The target is S-adenosylmethionine decarboxylase proenzyme 2, the precursor of an enzyme in polyamine synthesis. Its site is a mostly helical patch that mixes aromatic rings with acidic side chains, and the binder is a nanobody of 125 residues.

Target sequence: MEYSTFGKHIIVDLWGVDFSLLDDMYFLEHHLIHAADLSGAHVLNVSTKEFDPHGVTVLVLLSESHLSIHTYPEQNFAAIDCYTCGTTVEPQIAIDYIVSILKPNEMHIRRLIRGIGEIVNTD

Starting nanobody: DVQLVESGGGLVNPGGSLRLSCAASGRTSSNGFMGWFRQAPGKEREFVVAIYGSGTTEDAVSLEGRFTISRDNAKNTVYLQINSLRPEDTAVYYCASEGGRRGVSIRSVDAYRYWGQGTLVTVSS

This is the structural model for those sequences.
């Protein structure tokens, strides 16, 4: 059976990221767009919100689904997910780039396959 | 609503150094990004360096790290330090401030709404 609904989903928690990076809306927005481009995805739109007193959310809408980050600067923490459909986009490339610019002390990651009748962890 | 004034341009010998200044006034934002671009005769304006509100910087790889941006928020001033000057660095240098199109690279002129008048740097041959 062929699955047109096939997708890869990577969920990442980053700890120990510098406060100033996690509270910089333009820095995060620009680098998430670049991360998506590197992965082979096509960026359609970006939605970014700064929260009071701190924190940033960036949602990058892709032809192939999405890439997002939610930051908690006071906790030096960021939550990231990248969901891509099909086989031509490599979401791990986007994650690796974001990790290289945020330089966390600790990372927790889950890699999932979706749209095949169940959700499968491929770690 | 933001006014940018560059200064510090001039004639320099190859291998020399120069520091450009960009004084900002008006509705400035300490959390915004600023950048430097340059334009040589007959060429399009090209990205040189930029600085985010966090202090993180980006530079054009082709310039081999010879160009450094810094910011003094108390003076609302951004600086461009240019080292190891070469004749090909001859250009008008422009300071730019955010407020342009969202969702584009900080390296794109389209990311910037406000521009200074430019300051000419001439490197003798």

Every structure and binding effect here comes from calculation, not from experiment. Numbering runs sequentially along each chain, without an antibody scheme. At each step, a script makes replacements in the best design so far, called the parent. Replaced residues always belong to the nanobody, and the partners they touch belong to the target.

## Step 1: Positions 53, 54 and 102

What happens with serine in place of Gly53, lysine in place of Ser54 and methionine in place of Arg102? In CDR2, Gly53 grazes Asp24, while Ser54 rests against Ser20 and Asp24 and hydrogen-bonds to the latter. In CDR3, Arg102 forms a salt bridge with Glu29.

Prediction: The modelled interaction gets much weaker, and no reliable binding arrangement emerges. Methionine cannot form the salt bridge and lysine may crowd Asp24, but the effects cannot be separated.

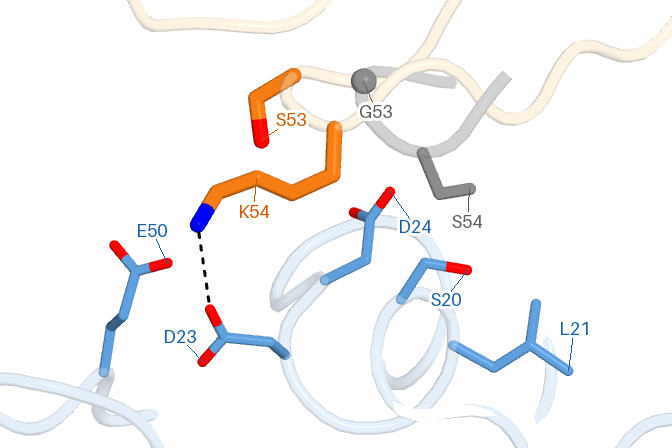
Lysine at 54 and serine at 53 near target Ser20 and Asp24, with old side chains gray, new ones orange and target residues blue. These views use one predicted model apiece and draw its polar contacts as dashes; the description keeps to bonds found in a majority of the models.

## Step 2: Threonine at 54

How does threonine in place of Ser54 fare? The serine lies against Ser20 and hydrogen-bonds to Asp24 through both side chain and backbone.

Prediction: It underperforms badly in silico, leaving the nanobody's placement uncertain. Threonine keeps the hydroxyl, so the likely trouble is its extra methyl group, which branches right beside the backbone.

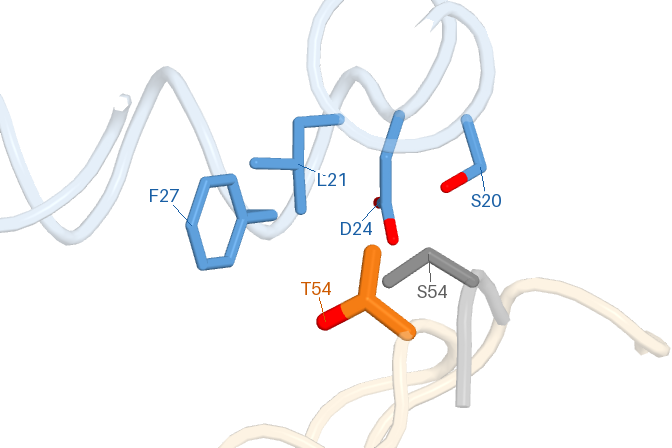
Threonine at 54 with target Ser20, Leu21, Asp24 and Phe27.

## Step 3: Proline at 54

What about proline in place of Ser54, the same partner of Ser20 and Asp24?

Prediction: This is predicted to diminish binding sharply, again without a trustworthy complex. Proline has neither a hydroxyl nor a backbone NH, so it probably cannot preserve the hydrogen bonding to Asp24.

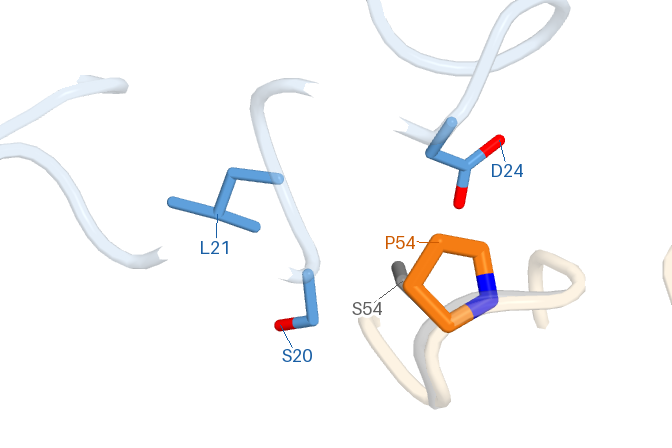
Proline at 54, laid onto the parent's pose, near target Ser20, Leu21 and Asp24.

## Step 4: Tyrosine at 56

What comes of tyrosine in place of Thr56, a CDR2 residue that leans on Phe27?

Prediction: The modelled interaction gets stronger, and this design becomes the parent. Tyr56 keeps the Phe27 contact and also reaches Leu21. Its broad ring plausibly covers more of this hydrophobic surface than threonine can.

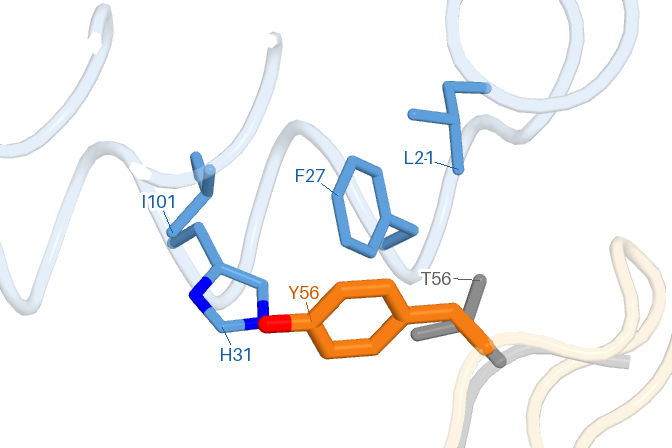
Tyrosine at 56 with target Leu21, Phe27, His31 and Ile101.

## Step 5: Valine at 53

What is the effect of valine in place of Gly53, which only brushes Asp24?

Prediction: The variant outperforms its parent in silico, so valine is carried forward. It settles against Asp24, perhaps filling a little space that glycine leaves open.

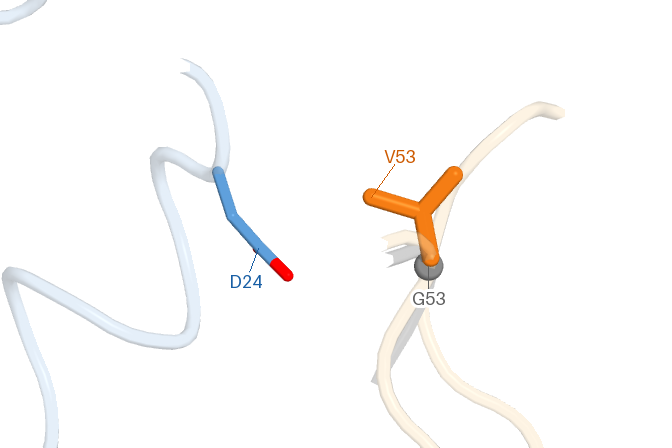
Valine at 53 beside target Asp24.

## Step 6: Positions 52, 54 and 58

How does CDR2 respond to leucine in place of Tyr52, glutamine in place of Ser54 and asparagine in place of Glu58? Tyr52 contacts Tyr26, Phe27 and His30, with a hydrogen bond to His30. Ser54 touches Ser20, Leu21 and Asp24, and Glu58 hydrogen-bonds to His31.

Prediction: The trio is expected to diminish binding greatly, and the model finds no dependable fit. Losing the ring at 52 or lengthening residue 54 could be responsible, though neither is isolated here.

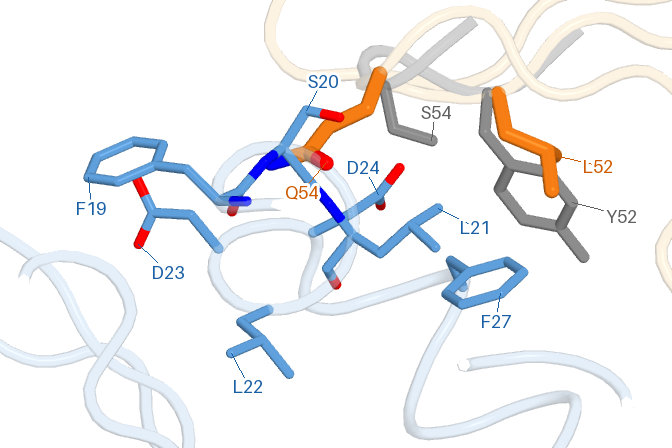
Leucine at 52 and glutamine at 54, laid onto the parent's pose, near target Ser20, Asp24 and Phe27.

## Step 7: Proline at 33

What does proline in place of Phe33 do? This CDR1 ring sits against Tyr26 and His30.

Prediction: The modelled interaction gets weaker. Pro33 still meets Tyr26 but no longer reaches His30, so the smaller residue probably covers less of the helix.

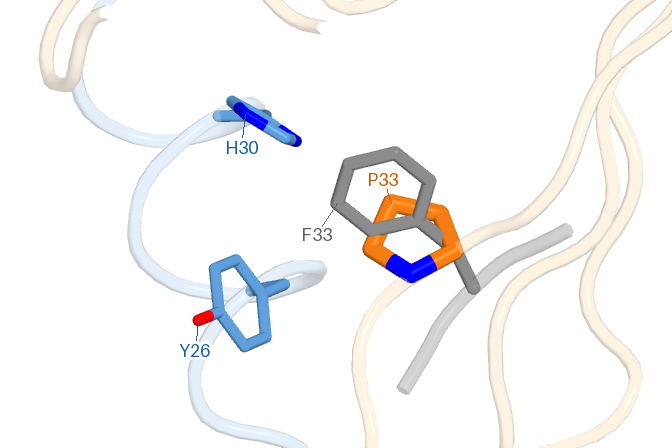
Proline at 33 with target Tyr26 and His30.

## Step 8: Positions 54, 105 and 106

What follows from asparagine in place of Ser54, threonine in place of Ser105 and valine in place of Ile106? Ser54 touches Ser20 and Leu21 and hydrogen-bonds to Asp24. In CDR3, Ser105 has no lasting partner and Ile106 rests on His30.

Prediction: Together they are predicted to boost binding, and all three enter the parent. Asn54 retains serine's contacts, Thr105 lies against His30 and Ile33, and Val106 makes a backbone hydrogen bond to His30. Nearby, the nanobody's Tyr52 gains target His31, its Tyr56 trades Leu21 for target Ile101, and its Val53 eases off Asp24. A closer CDR3 fit may help, but no single replacement can take the credit.

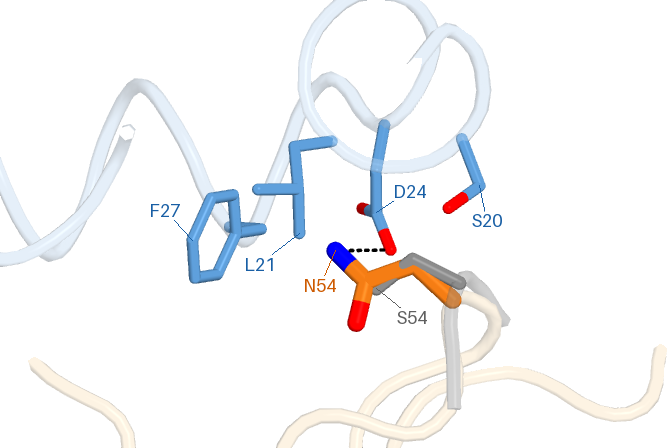
Asparagine at 54 with target Ser20, Leu21, Asp24 and Phe27.

## Step 9: Positions 33, 53 and 101

What about proline in place of Phe33, glycine in place of Val53 and proline in place of Arg101? Phe33 contacts Tyr26 and His30, Val53 now just skims Asp24, and Arg101 in CDR3 has no consistent partner.

Prediction: In silico, this combination underperforms by a wide margin. Pro101 picks up Met25 and Tyr26, but the nanobody's Pro33 and Thr105 lose His30, and its Arg102 loses Tyr26. The prolines may reshape the loops unfavorably, despite new backbone hydrogen bonds from CDR3.

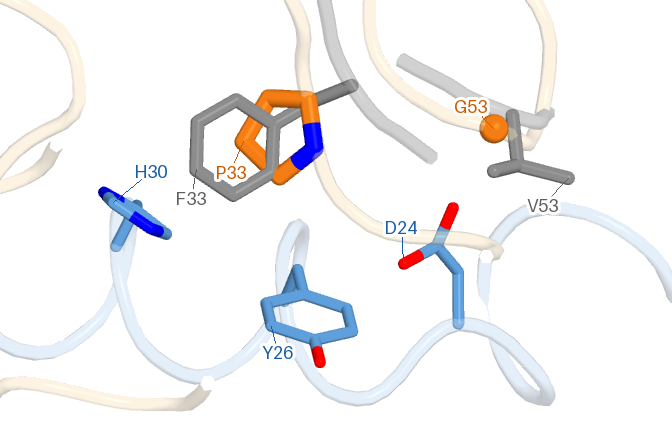
Proline at 33 and glycine at 53 with target Asp24, Tyr26 and His30.

## Step 10: Positions 33, 98 and 101

How does the design take proline in place of each of Phe33, Glu98 and Arg101? Phe33 touches Tyr26 and His30, Glu98 in CDR3 touches Tyr26, and Arg101 makes no regular contact.

Prediction: The modelled interaction gets far weaker. Pro33 keeps both partners this time, while Pro98 and Pro101 engage nothing steadily. The modest contact changes hardly explain so large a drop, and backbone strain is one possibility.

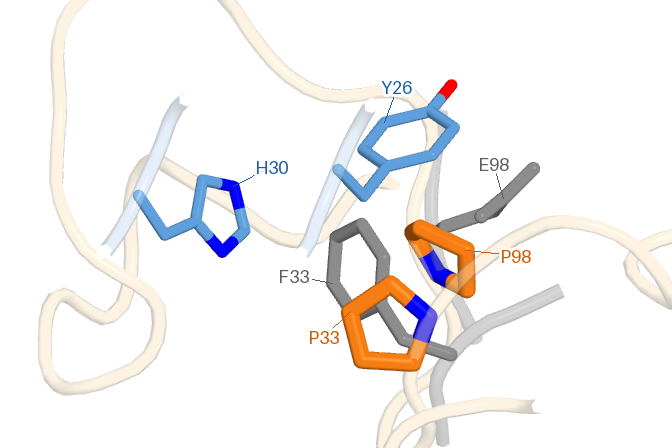
Prolines at 33 and 98 with target Tyr26 and His30.

## Step 11: Positions 31, 101 and 107

What happens with lysine in place of Asn31, proline in place of Arg101 and tyrosine in place of Arg107? Neither Asn31 in CDR1 nor these CDR3 arginines touch the target consistently.

Prediction: These replacements are predicted to diminish binding severely. Tyr107 reaches His30, Lys31 and Pro101 find no partner, and the nanobody's Tyr52 loses its hydrogen bond to His30. The contacts do not reveal which replacement does the harm.

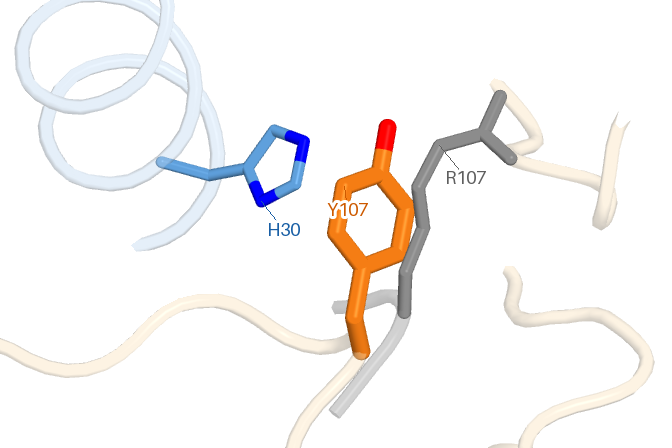
Tyrosine at 107 beside target His30.

## Step 12: Positions 31, 33 and 52

What results from lysine in place of Asn31, proline in place of Phe33 and phenylalanine in place of Tyr52? Asn31 has no stable contact, and Phe33 meets Tyr26 and His30. Tyr52 spans Tyr26, Phe27, His30 and His31, hydrogen-bonding to His30.

Prediction: The modelled interaction is about unchanged, and the parent stays. Lys31 forms a salt bridge with Glu50, Pro33 holds only Tyr26, and Phe52 keeps Tyr26, Phe27 and His30 without the hydrogen bond. Gains and losses may cancel.

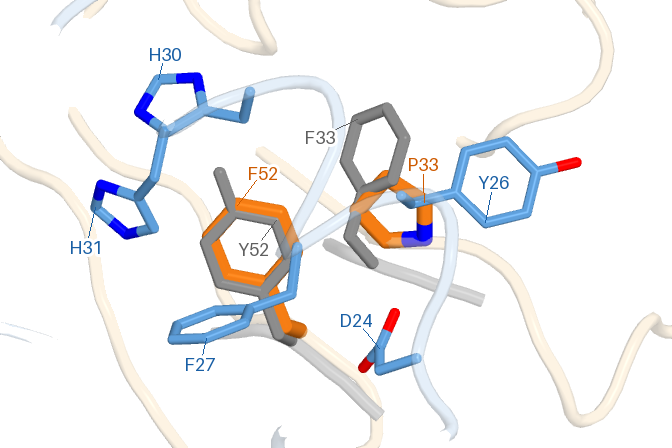
Phenylalanine at 52 and proline at 33 with target Tyr26, Phe27 and His30.

## Step 13: Proline at 101

What does proline in place of Arg101 do alone, given that the arginine has no enduring contact?

Prediction: It underperforms in silico. Proline makes no steady contact either, so the interface offers no explanation. It may restrict the shape of CDR3, and could have contributed to the drops in steps 9 through 11.

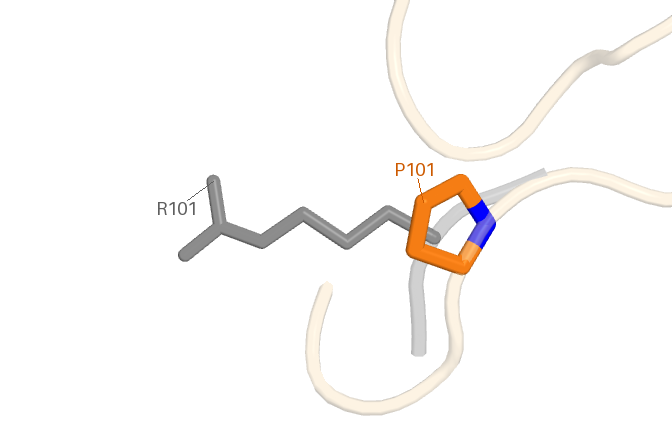
Proline at 101, with no target residue close enough to be drawn.

## Step 14: Positions 52, 53 and 107

How about phenylalanine in place of Tyr52, glycine in place of Val53 and tyrosine in place of Arg107? Tyr52 touches Tyr26, Phe27, His30 and His31 and hydrogen-bonds to His30. Val53 grazes Asp24, and Arg107 has no settled partner.

Prediction: The modelled interaction gets stronger, making this the new parent. Phe52 stays against Tyr26, Phe27 and His30, Gly53 makes a backbone hydrogen bond to Asp24, and Tyr107 lies along His30 and His34. The nanobody's Asn54 gives up its side-chain bond to Asp24 for one to the backbone of Ser20, and its Phe33 loses His30. Wider aromatic coverage and a resettled CDR2 could both contribute, though their shares are unknown.

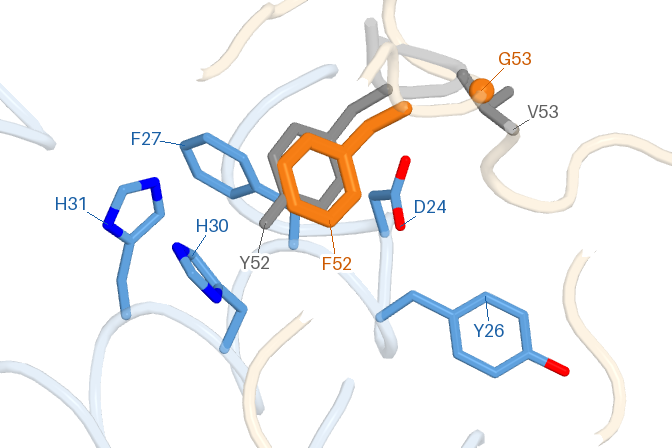
Phenylalanine at 52 and glycine at 53 with target Asp24, Tyr26, Phe27 and His30.

## Step 15: Aspartate at 33

What is the effect of aspartate in place of Phe33, whose remaining partner is Tyr26?

Prediction: This is expected to diminish binding drastically, with no credible complex to inspect. A short, charged side chain is probably a poor substitute for a ring against Tyr26.

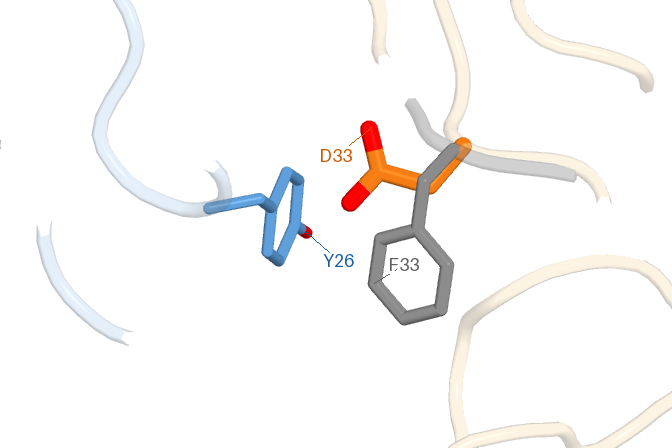
Aspartate at 33, laid onto the parent's pose, near target Tyr26.

## Step 16: Positions 33, 54 and 56

What comes of tyrosine in place of Phe33, aspartate in place of Asn54 and arginine in place of Tyr56? Phe33 contacts Tyr26, and Tyr56 contacts Phe27. Asn54 hydrogen-bonds to Ser20 and Asp24 and also touches Phe27.

Prediction: The variant heavily underperforms in silico. Tyr33 keeps Tyr26, and Arg56 touches Leu21 and Phe27 while forming a salt bridge with Asp18. Asp54, however, brings a negative charge close to Asp24. Repulsion is the likeliest culprit, although it is not tested alone.

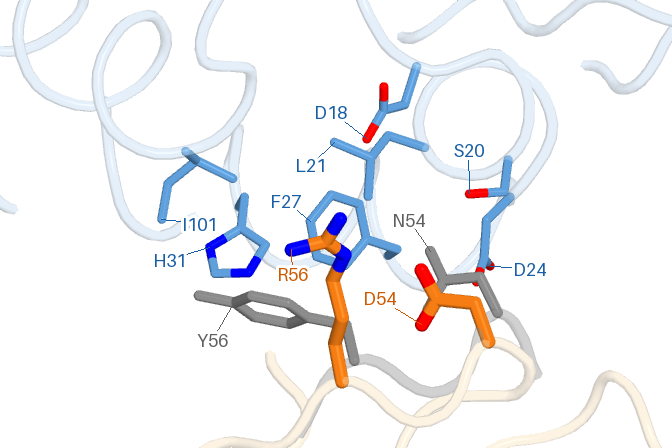
Aspartate at 54 and arginine at 56 with target Asp18, Leu21, Asp24 and Phe27.

## Step 17: Serine at 52

How does serine in place of Phe52 fare? The ring nestles among Tyr26, Phe27 and His30.

Prediction: The modelled interaction gets much weaker. Ser52 makes only glancing contact with Asp24 and Phe27. The nanobody's Phe33 picks up Phe27 and His30, but apparently cannot make up for the missing ring.

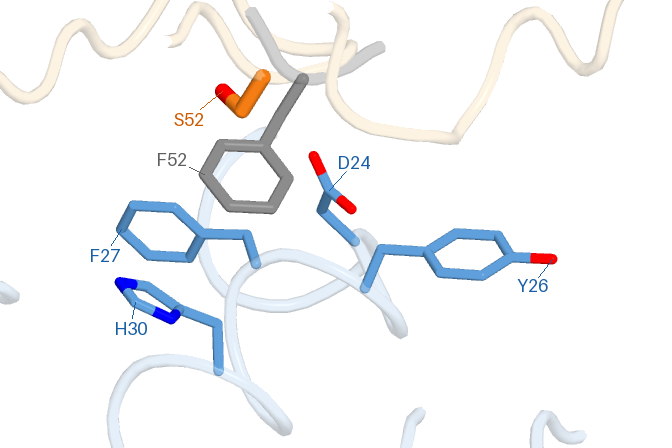
Serine at 52 with target Asp24, Tyr26, Phe27 and His30.

## Step 18: Lysine at 102

What about lysine in place of Arg102, which lies against Met25 and Tyr26 and forms a salt bridge with Glu29?

Prediction: It performs about the same in silico, so arginine stays. Lys102 merely brushes Tyr26 and lacks the salt bridge, which suggests that those contacts are not essential here.

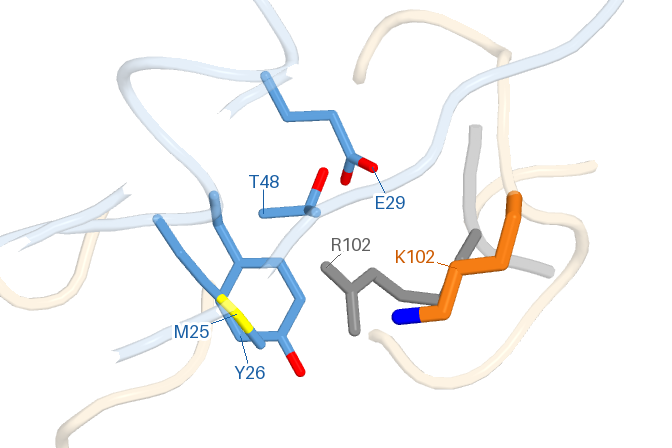
Lysine at 102 with target Met25, Tyr26, Glu29 and Thr48.

## What this target wants

The best design is the one from step 14, which far outperforms the start in silico and has a confidently modelled interface. It carries Phe52, Asn54, Tyr56, Thr105, Val106 and Tyr107, with position 53 back to glycine.

Final nanobody: DVQLVESGGGLVNPGGSLRLSCAASGRTSSNGFMGWFRQAPGKEREFVVAIFGNGYTEDAVSLEGRFTISRDNAKNTVYLQINSLRPEDTAVYYCASEGGRRGVTVYSVDAYRYWGQGTLVTVSS

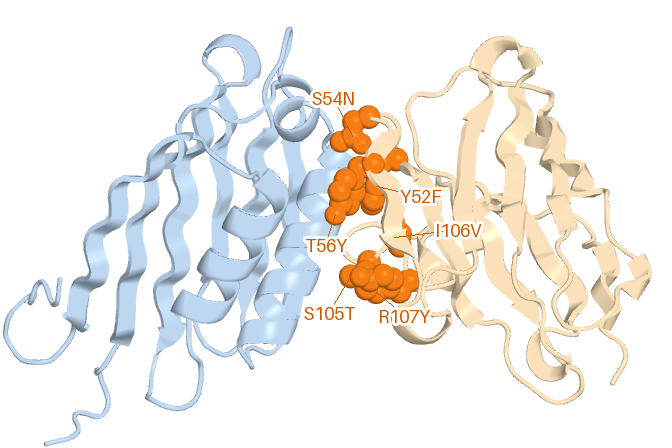
The whole final complex, with the target pale blue, the nanobody pale orange and side chains that differ from the start as orange spheres.

The predictions favor aromatic side chains against the target's Tyr26, Phe27 and His30. On the nanobody, that means phenylalanine at 33, phenylalanine or tyrosine at 52, and tyrosine at 56. Near the target's Ser20 and Asp24, they favor a small, neutral hydrogen-bonding residue at 54, either serine or asparagine, next to glycine or valine at 53, depending on the neighbors.

In CDR3, the favored design lays Thr105, Val106 and Tyr107 along the target's His30, Ile33 and His34, though each arrived alongside other replacements. Arginine and lysine are predicted to serve about equally at 102.

The predictions argue against serine at 52, aspartate or proline at 33, threonine or proline at 54, and proline at 101, even where that position has no steady contact. Long or acidic side chains at 54 also look unfavorable, although that evidence comes only from combined replacements.